The target was an RNA-binding protein from Methanobrevibacter.

Target sequence: MIHNIRYRIFVYENEDETVIIDSLCNILPTAKPDKEIAEGLTGNPITIISGKITKKRESKDFVAKLLASEDLDKDKFSKDLDKKMDKNGNLFLRLSKEAALEEKLKIVDSGDSIHLKIKIAAFPAKKEIAIPIAKELFEC

Starting nanobody, numbered sequentially along the chain: QVQLQESGGGLVQAGGSLRLSCVASGRNSSIYRAVWFRQAPGKERKFVAAIVESGAMYAESVKGRFTISRDNAKNTVHLQMNSLKPEDTAVYYCHSRFGPGSPGYWGKGTQVTVSS

Computed backbone of the complex, before any changes:
Amino acid sequence: MIHNIRYRIFVYENEDETVIIDSLCNILPTAKPDKEIAEGLTGNPITIISGKITKKRESKDFVAKLLASEDLDKDKFSKDLDKKMDKNGNLFLRLSKEAALEEKLKIVDSGDSIHLKIKIAAFPAKKEIAIPIAKELFEC
Amino acid sequence: QVQLQESGGGLVQAGGSLRLSCVASGRNSSIYRAVWFRQAPGKERKFVAAIVESGAMYAESVKGRFTISRDNAKNTVHLQMNSLKPEDTAVYYCHSRFGPGSPGYWGKGTQVTVSS
Repeated sequence: MIHNIRYRIFVYENEDETVIIDSLCNILPTAKPDKEIAEGLTGNPITIISGKITKKRESKDFVAKLLASEDLDKDKFSKDLDKKMDKNGNLFLRLSKEAALEEKLKIVDSGDSIHLKIKIAAFPAKKEIAIPIAKELFEC
Repeated sequence: QVQLQESGGGLVQAGGSLRLSCVASGRNSSIYRAVWFRQAPGKERKFVAAIVESGAMYAESVKGRFTISRDNAKNTVHLQMNSLKPEDTAVYYCHSRFGPGSPGYWGKGTQVTVSS
């Protein structure tokens, strides 16, 4: 029910890349991130960690882990699906970087986070087709 | 079965220092990754410092005052806490993982109290 999961994480100067990549690999074990240095708005360097996973087993395992999370509010998640999905059936989630240090999956709405773009396997690839699929996938 | 034990907490005056230790014991318990958290009464548990291999990361509130380190020979992680403030008063917890993909474990915590 998922084609791929794309991820992106910003690593700021006060953070450690190795610690953050370890947290990512706990969430997505097959992640092999690309690294890119960008200039922030104040001129400070920012490391961008990004990549994609495509294995169906890992996508299933990620969904299972998210559903098992004590911090998941399923009612809020279901209510927010329409707002978090684009016209092409991509679902956008943000996970807390601090919670990931505890090996917890916690969805946040804004701020510095682990960005996920989950391509729902909708045929055709449209929002109105993807929403019911996502509701079934996340048991909403 | 793996166990984590924190030690080194206690009462100290502001400006003082403490050294916390987190010792892992059990089969296949070589510390791969360790994270210190702290929880003040009535507050949420908060990140303090993390170490993975040689990489270390600190909460902004402790940067420059605290140092995390690892002693592989003793299977121990240390948190050196200098220039302590009353705001550092909390129970300090060690959370550790012993390999990629293994589960994380929590210690039982050690109390740190900083008096003014």

All structures and effects described here were predicted by computation, and none rests on a binding measurement.

The first round changed the nanobody's glycine 55 to serine, in CDR2, and the variant ranked better. Gly55 had only grazed the target's Asp16 and Val19, whereas serine rested against its Thr18, and the binder's Met57 gained contact with Asp16. A small polar side chain probably suited the threonine beside it. Ser55 entered the baseline, the best design so far.

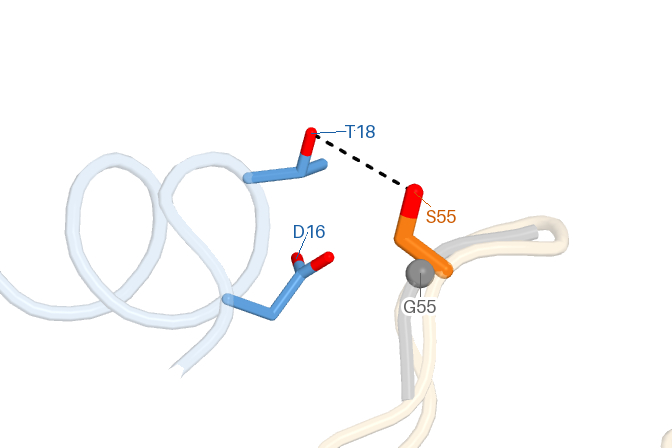
Glycine 55 to serine near target Asp16 and Thr18, with the old residue in gray, the new in orange and the target in blue. The close-ups each come from a single predicted structure, whose polar contacts are dashed; the text goes by what most predictions agree on, which may be fewer bonds.

Next came alanine 56 to threonine, also in CDR2, which was predicted to be beneficial and was kept. Both side chains merely brushed the target's Asp16 and Val19, so the contacts did not explain the gain.

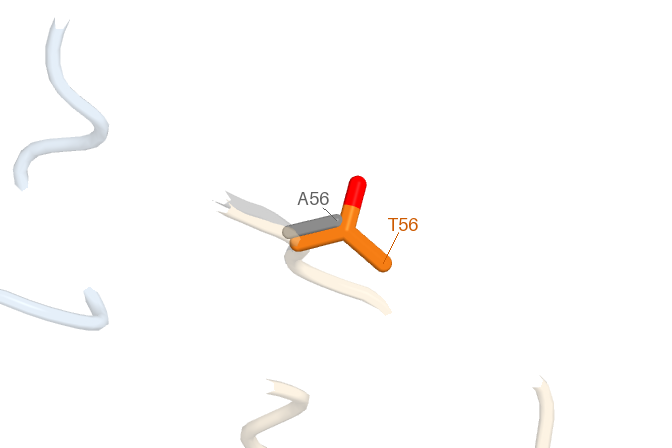
Alanine 56 to threonine, with no target residue close enough to draw.

Changing serine 55 to arginine gave a variant predicted to bind more weakly. Arginine formed a salt bridge with the target's Asp16 and still lay against Thr18, but serine's hydrogen bond to Thr18 was gone. The long, flexible side chain may have fitted less well despite its complementary charge. Ser55 stayed.

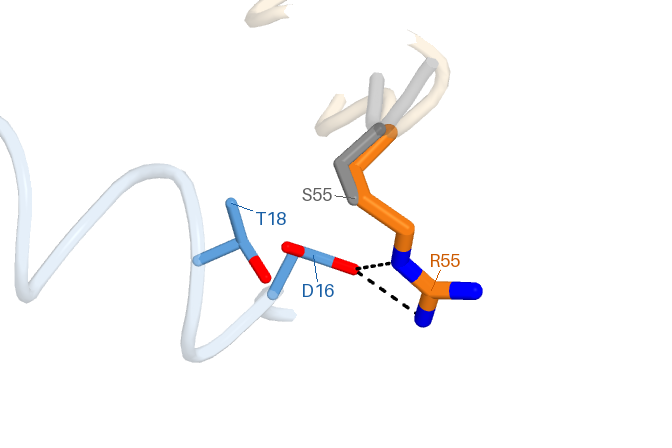
Serine 55 to arginine, beside target Asp16 and Thr18.

Round four combined valine 52 to serine in CDR2 with arginine 97 to methionine in CDR3. It ranked far worse and was dropped. Val52 had covered the target's Thr18, Val19 and Asp22, while Arg97 had made a hydrogen bond to Asn26 and a salt bridge to Glu103. The variant could not be placed reliably on the target, and the loss of nonpolar bulk, of charge or of both may have been responsible.

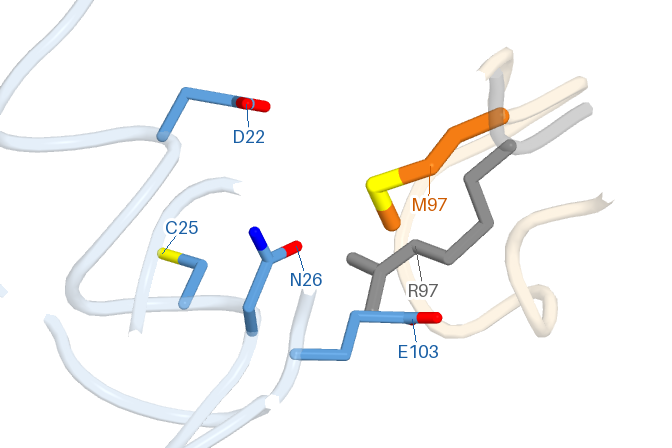
Arginine 97 to methionine, laid onto the earlier pose, with target Asp22, Cys25, Asn26 and Glu103.

Replacing glycine 101 with arginine in CDR3 was predicted to be neutral. Neither residue made consistent contact with the target, and the baseline stood.

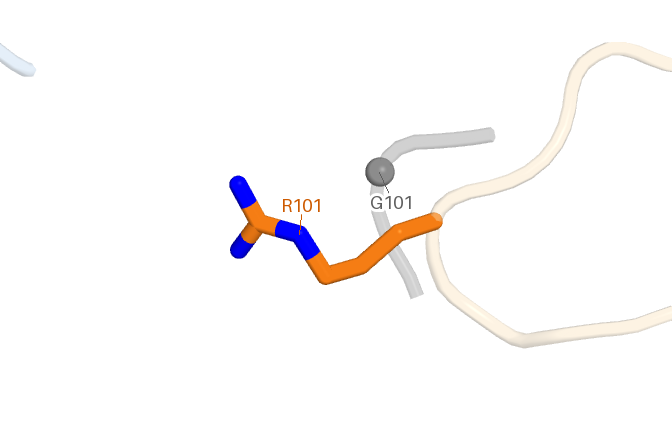
Glycine 101 to arginine, with no target residue within drawing range.

In CDR1, arginine 33 to methionine ranked worse. Methionine still lay against the target's Asp22 but could not keep arginine's salt bridge, and the binder's Val52 lost contact with that aspartate too. New hydrogen bonds from the binder's Tyr32 to Asp22 and His95 to Glu103 apparently did not compensate in this setting, so Arg33 remained.

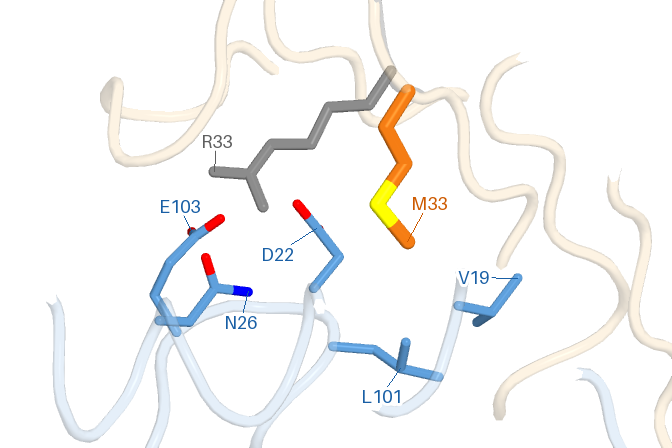
Arginine 33 to methionine, among target Val19, Asp22, Asn26, Leu101 and Glu103.

Serine 102 to glycine, in CDR3, left the ranking about the same. Either residue only skimmed the target's Glu103, and the replacement was not adopted.

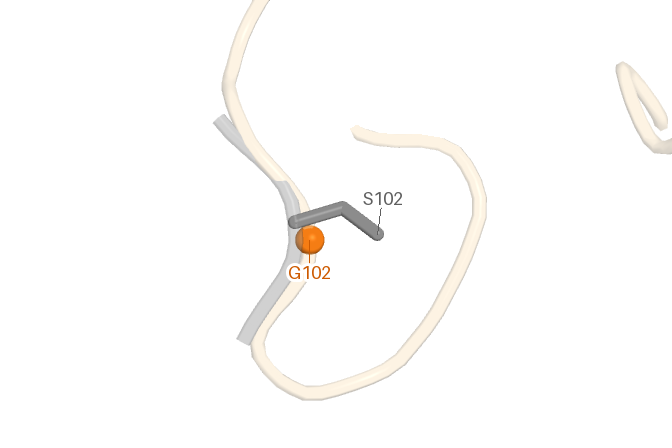
Serine 102 to glycine, with no target residue near enough to show.

Round eight brought together valine 52 to leucine, glycine 101 to arginine and serine 102 to glycine, and the result was predicted to bind more tightly. Leu52 met only Asp22 of valine's three target partners, but Arg101 now reached the target's Pro29, and the backbone of Gly102 hydrogen-bonded to Asn26. The binder's Arg97 gave up its bond to Asn26, while Arg33 gained bonds to the target's Ser23 and Val19 backbone, and Met57 reached Leu101. The CDR3 replacements had each been neutral alone, so the gain could have come from leucine or from a combination. All three joined the baseline.

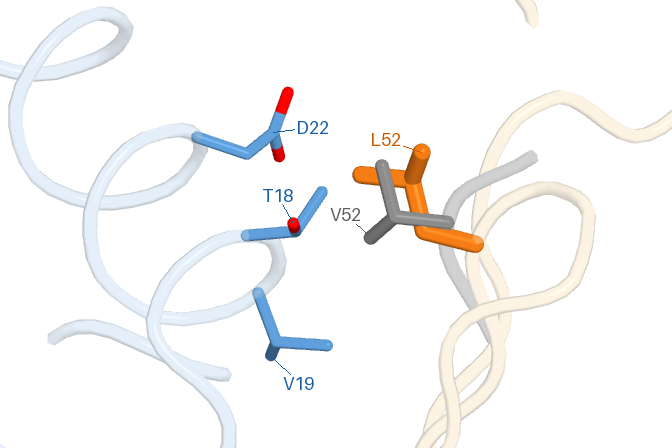
Valine 52 to leucine, facing target Thr18, Val19 and Asp22.

Tyrosine 32 to glutamate in CDR1, paired with serine 55 to histidine, was predicted to be strongly deleterious. Histidine touched the target's Thr18 and hydrogen-bonded to Asp16, but Glu32 lost tyrosine's slight contact with Asp22. The binder's Arg33 also lost its bonds to Val19 and Ser23, and Ala50 left Val19, although CDR3 gained contacts with Cys25 and Asn26. Negative charge near an acidic surface or extra bulk at position 55 could have done the harm. Neither replacement was kept.

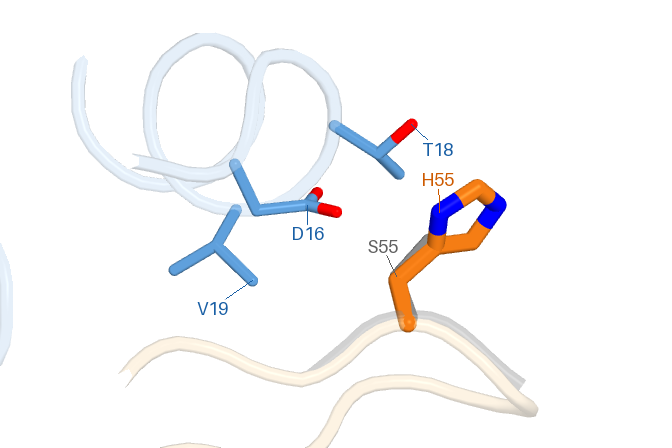
Serine 55 to histidine, near target Asp16, Thr18 and Val19.

With asparagine 28 to threonine in CDR1, predicted binding was essentially unchanged. The position had no lasting target contact in either form, and Asn28 stayed.

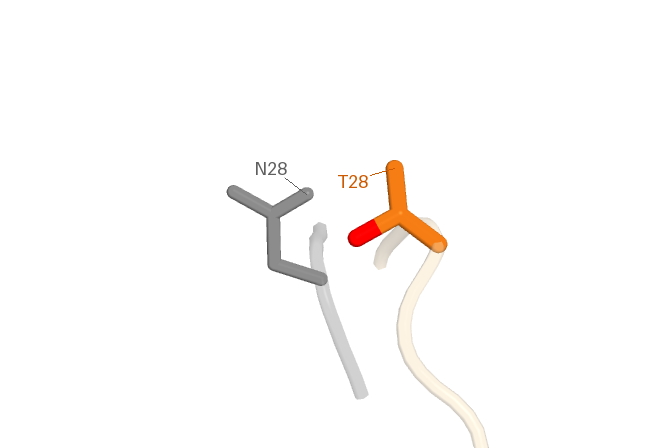
Asparagine 28 to threonine, with the old binder laid onto the new pose and no target residue close enough to draw.

The next round changed tyrosine 32 to leucine, serine 55 to alanine and, in CDR3, proline 100 to serine. This variant ranked far worse and was discarded. Ser55 had rested on the target's Thr18, while Tyr32 had lightly touched Asp22, and Pro100 both Asp22 and Asn26. No trustworthy complex emerged. Losing serine's hydroxyl or proline's rigidity might have mattered, but no single replacement could be blamed.

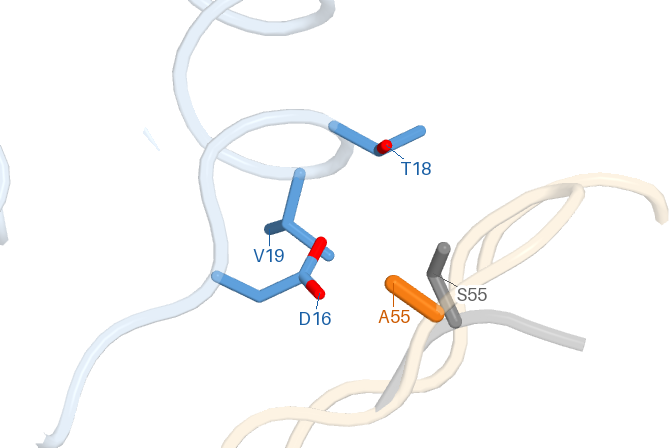
Serine 55 to alanine, laid onto the earlier pose, with target Asp16, Thr18 and Val19.

Arginine 33 to methionine, now with glutamate 53 to glycine in CDR2, ranked better. Arginine's salt bridge to the target's Asp22 and hydrogen bonds to Val19, Ser23 and Leu101 gave way to glancing contacts, and position 53 had no steady partner before or after. The binder's Met57 lost Leu101 and Gly102 lost Asn26, but His95 and Arg97 engaged the target's Glu103 more fully. Removing a glutamate may have offset the lost positive charge against this acidic target. However, the baseline had also changed since Met33 ranked worse alone, so the cause remained uncertain. Both replacements were carried forward.

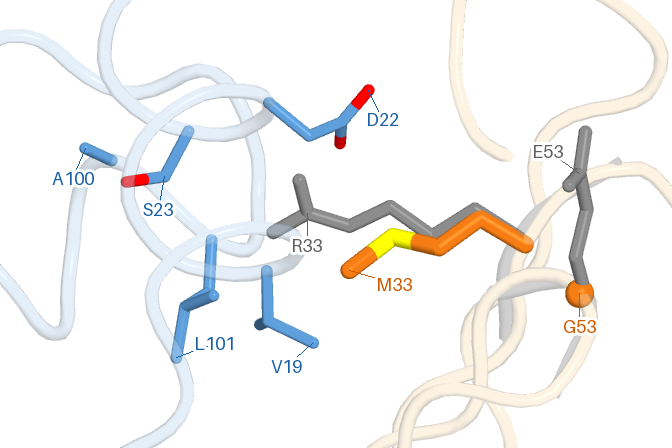
Arginine 33 to methionine and glutamate 53 to glycine, with target Val19, Asp22, Ser23, Ala100 and Leu101.

Methionine 33 to arginine, leucine 52 to glycine and serine 55 to glycine were together predicted to weaken binding greatly. Met33 had made only light contacts, but Leu52 had lain against the target's Thr18 and Asp22, and Ser55 against Thr18. The variant had no dependable pose, plausibly because CDR2 had lost both side chains. The baseline held.

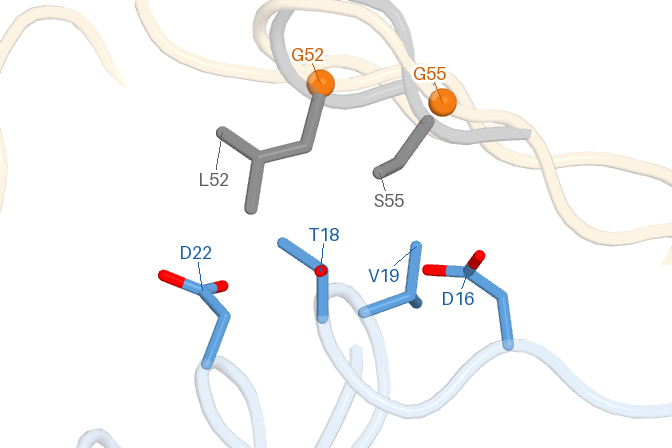
Serine 55 to glycine and leucine 52 to glycine, laid onto the earlier pose, with target Asp16, Thr18, Val19 and Asp22.

Valine 35 to tyrosine, in CDR1, ranked far worse. Valine had just reached the target's Leu101, and with tyrosine no binding position could be assigned with confidence. There was probably too little room for the ring, and Val35 was retained.

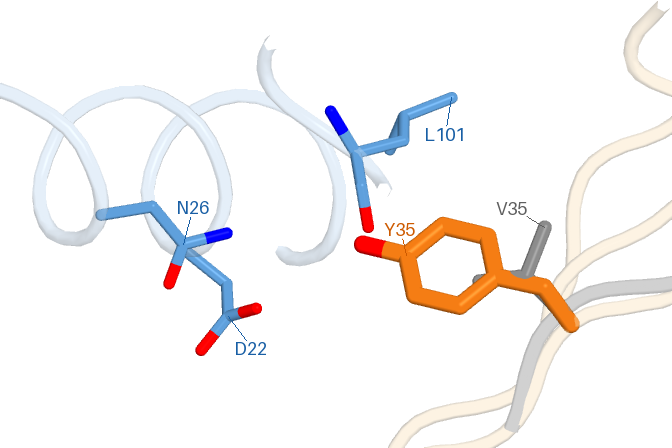
Valine 35 to tyrosine, laid onto the earlier pose, with target Asp22, Asn26 and Leu101.

Reverting leucine 52 to valine and serine 55 to glycine was predicted to be deleterious. Valine added the target's Val19 to leucine's contacts, but glycine left Thr18, and the binder's Met57 and Arg97 lost packing against Asp16 and Glu103, respectively. This agreed with the first round's preference for serine, though valine's share could not be separated. Neither reversion was adopted.

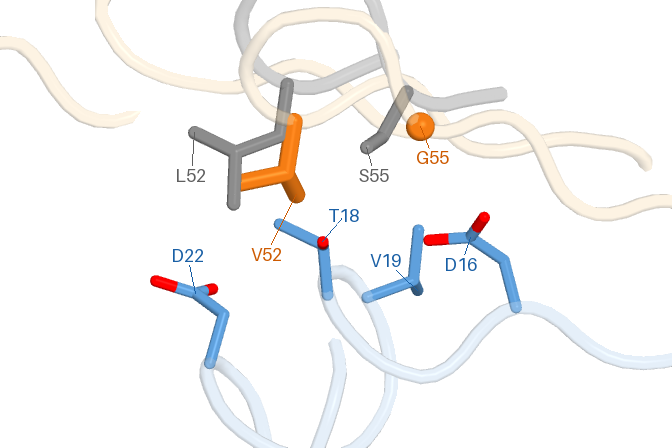
Leucine 52 to valine and serine 55 to glycine, beside target Asp16, Thr18, Val19 and Asp22.

The best design came from round twelve and ranked far better than the start, with a confidently predicted interface. It carried Met33, Leu52, Gly53, Ser55, Thr56, Arg101 and Gly102.

Final sequence: QVQLQESGGGLVQAGGSLRLSCVASGRNSSIYMAVWFRQAPGKERKFVAAILGSSTMYAESVKGRFTISRDNAKNTVHLQMNSLKPEDTAVYYCHSRFGPRGPGYWGKGTQVTVSS

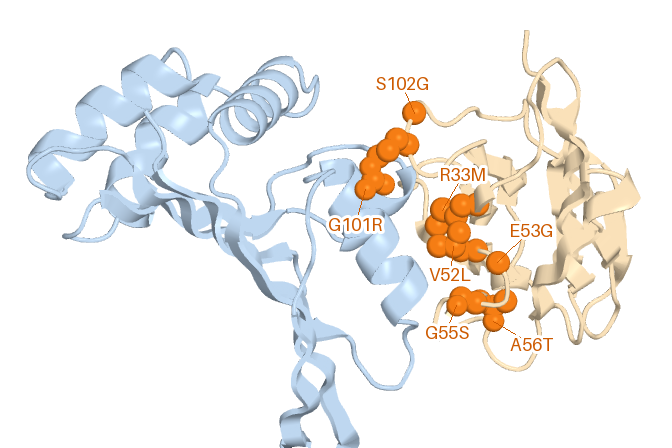
The final complex, with the target in pale blue, the binder in pale orange and the changed side chains as orange spheres.

The predictions favored a binder that met this target's acidic helices with both packing and well-placed charge. In CDR2, they favored an aliphatic residue at 52 against the target's Thr18 and Asp22, and a small serine at 55 on Thr18, with Met57 covering Glu15, Asp16, Val19 and Ile20. In CDR3, Arg97 paired with the target's Asp22 and Glu103, His95 hydrogen-bonded to Glu103, and Arg101 reached Pro29. The framework, never varied, supplied the aromatic Phe37, Phe47 and Trp106 against the target's Glu98, Leu101 and Glu102, along with salt bridges from Arg45 to Glu102 and Glu44 to Lys106.

The predictions argued against a bulky ring at binder position 35 and against arginine or glycine at 55. Less certainly, because other replacements came with them, they disfavored shrinking residue 52 to serine or glycine, removing the charge at 97 and replacing Tyr32. The preference at position 33 depended on the rest of the binder, and an extra salt bridge alone did not ensure tighter predicted binding.